Mutating a nanobody against a bacterial VanZ-like protein

The target was a bacterial VanZ-like domain-containing protein, possibly just one domain of it.

Target sequence: MCHNVLMNKIVLWFLTLSWASLTFYLTTIPNFHPSNDTFVSWLLSNGGHFFFFGVIAILIPVKKYYAISLTSLYGLAIEFIQRGIPGRSFGLSDWALDTLGAITFLFLLKKLQSKP

The binder was a 124-residue nanobody, numbered sequentially rather than by an antibody scheme.

Starting sequence: QVKLEESGGGLVQAGGSLRLSCAASERLEYDYNMAWFRQAPGAEREFVAVIDDDGTRTYYADSVKGRFTISRDNAKVTVYLQMNNLKREDTAVYFCAVRLFKFRLARAEDADYWGQGTQVTVSS

Predicted complex (target, then binder):
Amino acid sequence: MCHNVLMNKIVLWFLTLSWASLTFYLTTIPNFHPSNDTFVSWLLSNGGHFFFFGVIAILIPVKKYYAISLTSLYGLAIEFIQRGIPGRSFGLSDWALDTLGAITFLFLLKKLQSKP
Amino acid sequence: QVKLEESGGGLVQAGGSLRLSCAASERLEYDYNMAWFRQAPGAEREFVAVIDDDGTRTYYADSVKGRFTISRDNAKVTVYLQMNNLKREDTAVYFCAVRLFKFRLARAEDADYWGQGTQVTVSS
């Protein structure tokens, strides 16, 4: 039992840091254009914020209010960093999506994890 | 190391009620689900009820649904099982279980911590 708790903690932090690093990489690519199609680019950009930060929030092995706060702060830090990256800018809407993703994913996970 | 201690077990007549409590030795710094399992003589430990980290979602085994109510004290690491309309089939050792993080607690192998158990005996 104690080995399972320690292993789960290590795995969750590894996954969190790996996913956060991927998120950082994707959000800091200069002049990022995931598709030439305007709709697909919009979908990937907005959906990406919601999804990637939602996943961060469910991976972090801390209490849910801390998970939301840390994920939102990480999103805000990325928005400030983007001010210095060509083709990127500070976006309040992107930060709002990061926070909404975190809240939404934790709410959905809660609905799933309670059922045997 | 977290220690779980059950209390409230005993002998009760069929149709009677009993309230079990389980308390942790220390506060947990992670989200956790709490559950009750029971083990009748010669049987495997079976799921009874589970309550999520803030107490808003509960699930029950079909055999106890409508008769048992799980609850938790959000200010403490404590879970309760109110057992009403007890039947002879409910006779078992009742175990408290905890699973940390955001993982499900549905089977005995899912639990991270166990209590030592409390005997519930329902007489006819």

The site comprised the target's N-terminal region (M1 to L12), a helix end and loop (A57 to K64), and the C-terminal stretch (L106 to P116), mixing hydrophobic side chains with lysines. All structures and outcomes here were predicted, not measured, and real binding may differ. Each mutant was built from, and compared with, the best design so far, called the parent sequence.

Mutant 1. L28F, in the binder's CDR1, increased predicted affinity. Both leucine and phenylalanine only grazed target K63, and binder K102 lost its hydrogen bond to the target's I60 backbone, so the contacts did not explain the gain. L28F was carried forward.

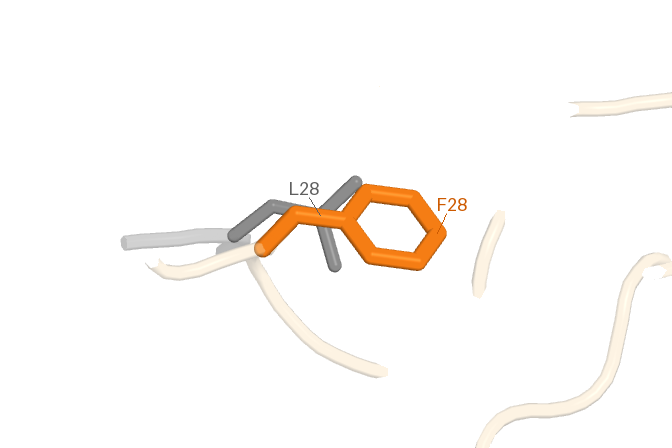
L28F, with no target residue near enough to draw; close-ups show old side chains gray, new ones orange and target residues blue. Here and below, any dashes link polar atoms that lie close in one sampled model; the text goes by what most predictions agree on, which may be fewer bonds.

Mutant 2. K102R with R104G, both in CDR3, was predicted to be roughly affinity-neutral. K102 had only brushed the target, whereas arginine hydrogen-bonded to the backbone of target I58, I60 and V62 and packed against target L106. Glycine gave up R104's hydrogen bond to the target's K115 backbone and its packing against P116. A gain and a loss may have cancelled. Neither mutation was kept.

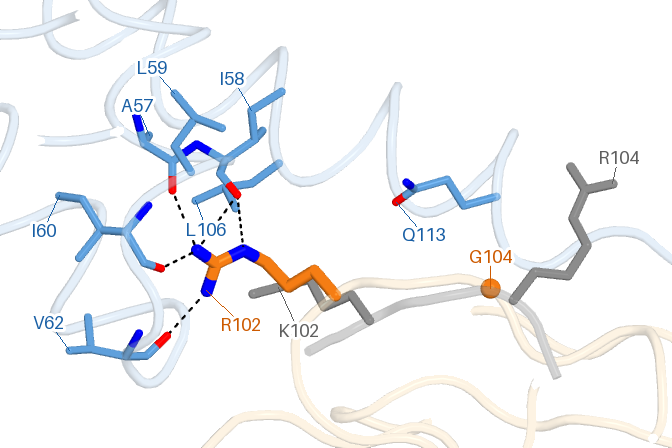
K102R and R104G with target A57 to I60, V62, L106 and Q113.

Mutant 3. With Y59H in CDR2 and R104K, the binder was expected to engage the target about as strongly as the parent sequence did. Histidine kept tyrosine's contacts with target S114 and P116 but not K115. Lysine, long and positive like arginine, hydrogen-bonded to the target's K115 and P116 backbone. These conservative swaps apparently preserved the hold on the tail, and the parent sequence stayed.

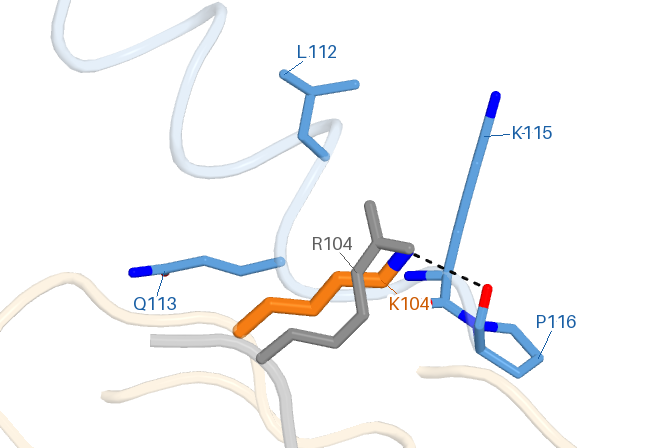
R104K with target L112, Q113, K115 and P116.

Mutant 4. F103D, in CDR3, sharply lowered predicted affinity. Phenylalanine had rested against target L12, and with aspartate the binder could not be placed reliably. Replacing a hydrophobic ring with a short, charged group probably removed an anchor, since a carboxylate is costly to bury against leucine.

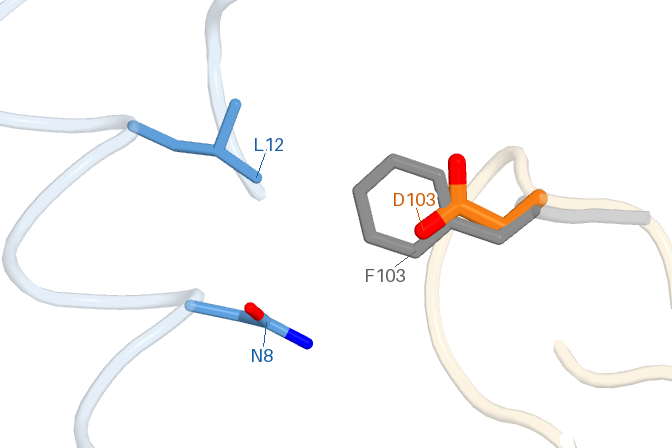
F103D with target N8 and L12.

Mutant 5. D31N in CDR1 with F101L in CDR3 made the modelled binder far less sticky toward the target. D31 had lain against target K63 and hydrogen-bonded to the K64 backbone, while F101 had spanned target V5, N8, K9, L12 and P61. No trustworthy complex emerged. Losing the charge beside the lysines, the broad ring, or both could have been responsible.

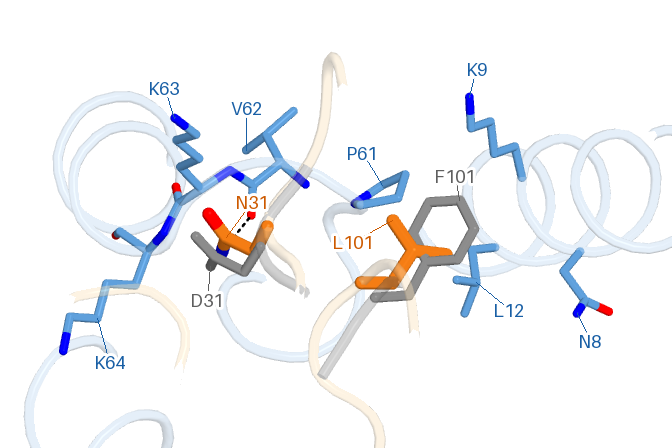
D31N and F101L with target N8, K9, L12 and P61 to K64.

Mutant 6. The predicted affinity of the D31Y and R104V mutant decreased steeply, and its placement was uncertain. Tyrosine removed the acid beside target K63 and K64, and valine removed the long, polar side chain that had reached target K115 and P116. Mutants 5 and 6 together cast suspicion on losing D31, though neither isolated it.

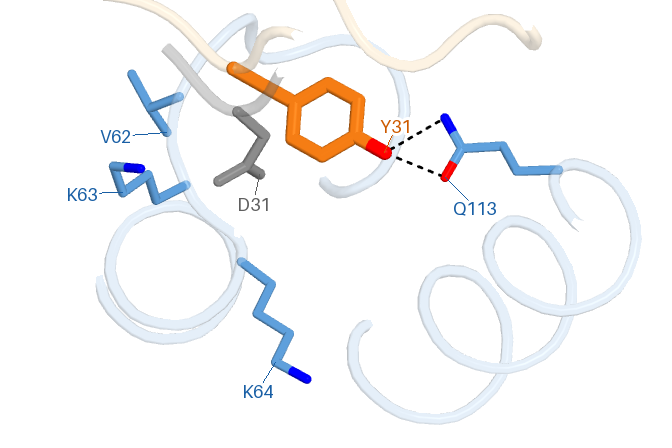
D31Y with target V62, K63, K64 and Q113.

Mutant 7. E29S in CDR1 with K102R was affinity-enhancing in the prediction. Glutamate had skimmed target K9 and K63, and serine skimmed only K63. R102 again bonded to the backbone of target I58, I60 and V62, this time with binder R104 still present. Arginine's guanidinium can donate hydrogen bonds to several carbonyls at a helix end, making it a plausible source of the gain, although E29S may have contributed. Both mutations were carried forward.

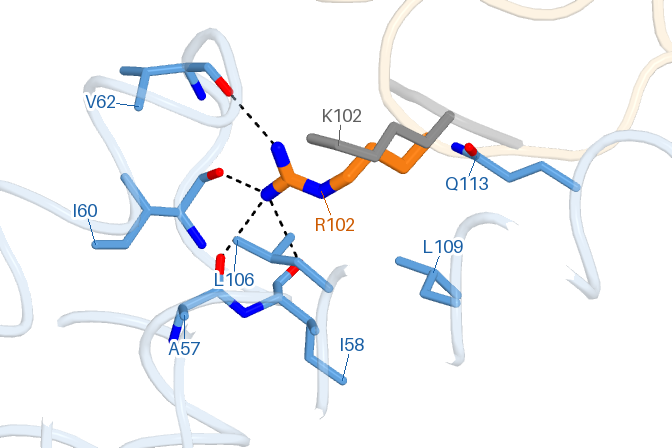
K102R with target A57, I58, I60, V62, L106, L109 and Q113.

Mutant 8. The F28H and S29T mutant was predicted to bind about as strongly as the parent sequence. Histidine made only glancing contact with target K63 and Y66, while T29 formed a backbone-to-backbone hydrogen bond with target K63. That extra bond brought no evident net benefit at this edge of the interface, and neither mutation was retained.

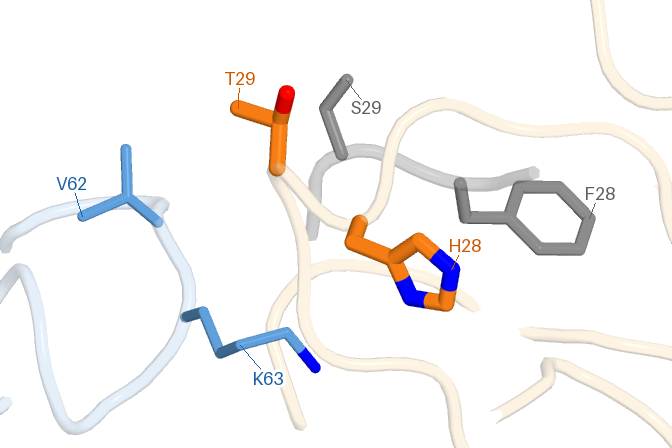
F28H and S29T with target V62 and K63.

Mutant 9. N33D in CDR1 with R104H lowered predicted affinity. N33 had been only just in touch with target Q113, and aspartate found no lasting partner. R104 had lain along target Q113, K115 and P116, bonding to the tail's backbone, whereas the shorter histidine merely brushed Q113. Lost reach may have mattered, but glycine had been tolerated there alongside K102R, so N33D could also have been the cause.

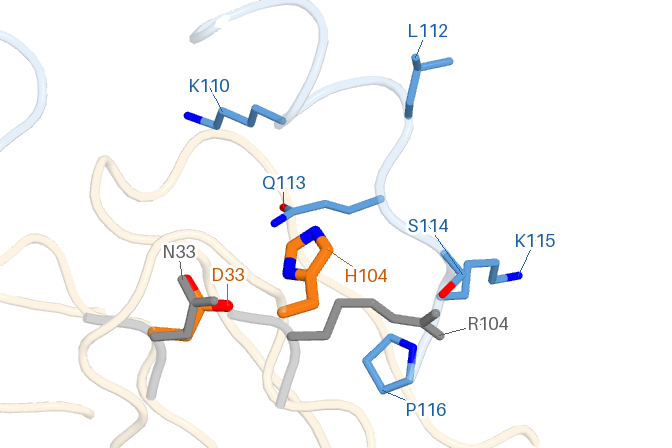
N33D and R104H with target K110 and L112 to P116.

Mutant 10. R102V left the modelled binder less sticky. Valine has no side-chain donors to replace arginine's bonds to the target's I58, I60 and V62 backbone, and it settled against target N8 as the binder shifted. Binder R104 moved in toward target I58 and I60, but binder Y30 and T56 lost their hydrogen bonds to target K9 and K110. This suggested that R102 helped fix the binder's orientation.

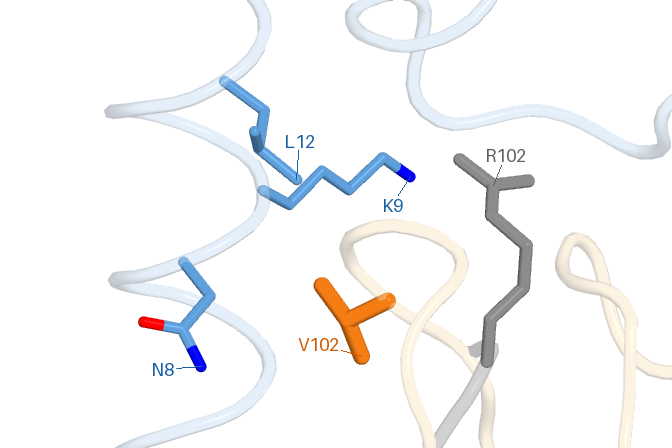
R102V with target N8, K9 and L12, the old binder laid onto the new pose.

Mutant 11. With D52N in CDR2 and D112I in CDR3, predicted affinity decreased greatly. Binder D52 had formed a salt bridge with target K110, and binder D112 had sat against target V5. The mutant had no dependable binding position. Neutral asparagine cannot form a salt bridge, which offered one explanation, but the isoleucine's share remained unknown.

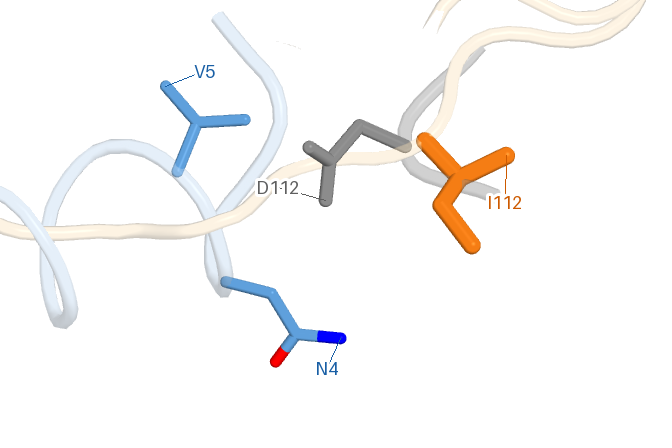
D112I with target N4 and V5, the mutant laid onto the earlier design's pose.

Mutant 12. T56L in CDR2 with Y113L in CDR3 was predicted to be affinity-reducing. Threonine's hydroxyl had hydrogen-bonded to target K110, and the tyrosine had packed against target C2 and V5. Neither leucine held a consistent contact, and binder F103 slipped off target N8. Hydrophobicity alone seemed a poor substitute for the hydroxyl, the flat ring, or both.

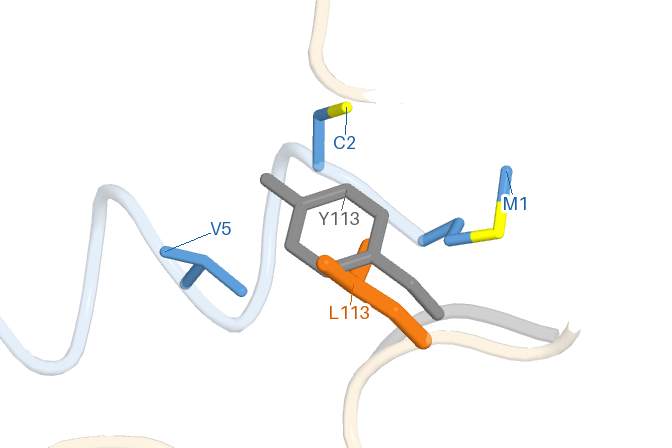
Y113L with target M1, C2 and V5.

Mutant 13. The A106V mutant, altered in CDR3, was expected to engage the target far less strongly than the parent sequence. Alanine had fitted against target P116, but valine did not keep that contact. Binder F101 and F103 also lost their packing on target V5 and N8, respectively. The branched side chain may have been too bulky, disturbing how the whole loop sat.

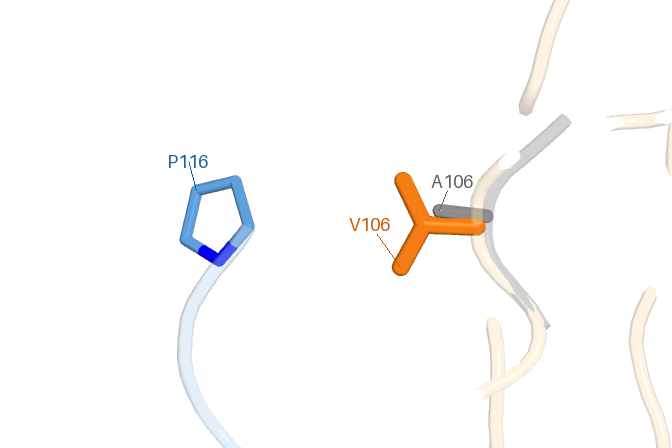
A106V with target P116.

Mutant 14. F28P with Y113T lowered computed affinity by a wide margin. Proline grazed target K63 as phenylalanine had, though it may have constrained CDR1. Threonine gave up tyrosine's packing against target C2 and V5 and scarcely reached M1, and binder Q1 now met target C2. As in mutant 12, the decline accompanied loss of the binder's Y113 ring, but again a second mutation was present.

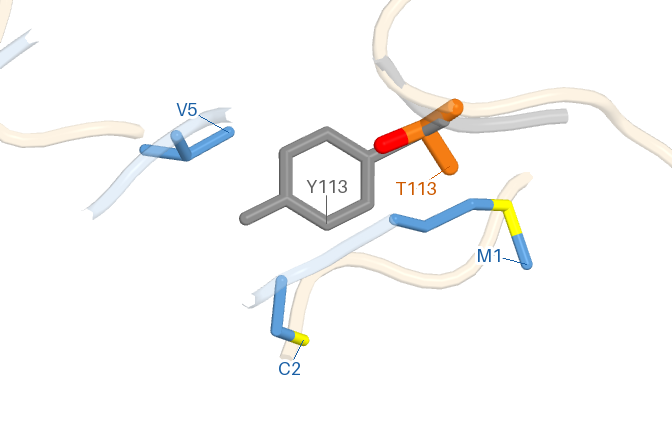
Y113T with target M1, C2 and V5.

Mutant 15. R57I in CDR2 with L100A in CDR3 made the binder stickier in the model. Isoleucine kept arginine's packing against target K111 and S114 and added K110, perhaps benefiting from the removal of a positive charge among lysines. Alanine still touched target V5, and binder Y30 moved from target K9 and P61 onto V5, possibly using room that leucine had vacated. The mutations' separate effects were unknown, and both were carried forward.

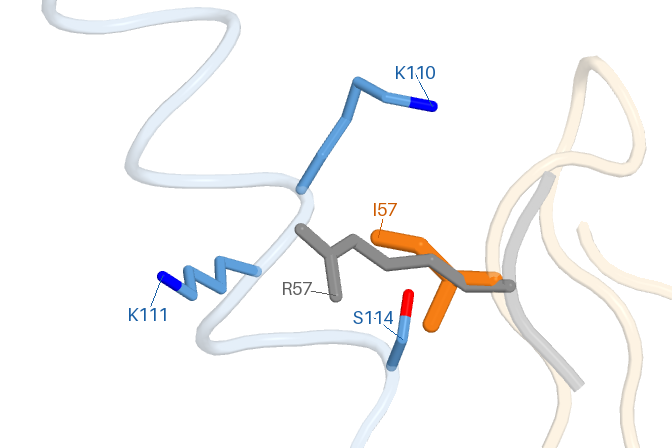
R57I with target K110, K111 and S114.

Mutant 16. Y30Q, in CDR1, decreased predicted affinity. Tyrosine had packed against target V5, whereas glutamine only hovered near target K9 and P61 to K63. A flexible, polar side chain apparently could not replace the ring on this hydrophobic spot, so Y30 stayed.

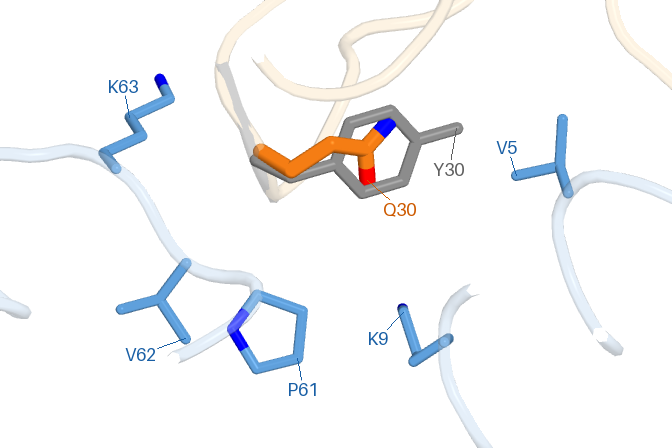
Y30Q with target V5, K9 and P61 to K63.

The best design was mutant 15, carrying L28F, E29S, R57I, L100A and K102R. It was predicted to bind far better than the starting sequence, with moderate confidence in the interface.

Final sequence: QVKLEESGGGLVQAGGSLRLSCAASERFSYDYNMAWFRQAPGAEREFVAVIDDDGTITYYADSVKGRFTISRDNAKVTVYLQMNNLKREDTAVYFCAVRAFRFRLARAEDADYWGQGTQVTVSS

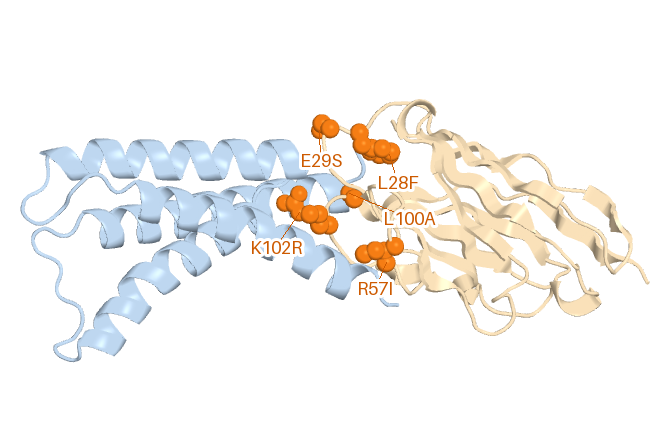
The final complex, with the target pale blue, the binder pale orange and side chains differing from the start as orange spheres.

The predictions favored a binder that covered the target's N-terminal helix with aromatic rings. Single mutations supported F103 against target L12 and Y30 against target V5, while evidence for binder F101 and Y113 came only from pairs. They favored arginine at binder position 102, bonding to the backbone around target I58 to V62, and small alanine at binder position 106, against target P116.

Facing target K63, K64 and K110, the favored design kept the acids D31, D52, D53 and D54 and the hydroxyl of T56, none tested alone. It paired an uncharged isoleucine at binder position 57 with alanine at 100, and a long, basic residue at binder position 104 held the target's tail. The predictions argued against charge at binder position 103, a short hydrophobic residue at 102, added bulk at 106 and glutamine at 30, and more tentatively against removing the acids that face the target's lysines.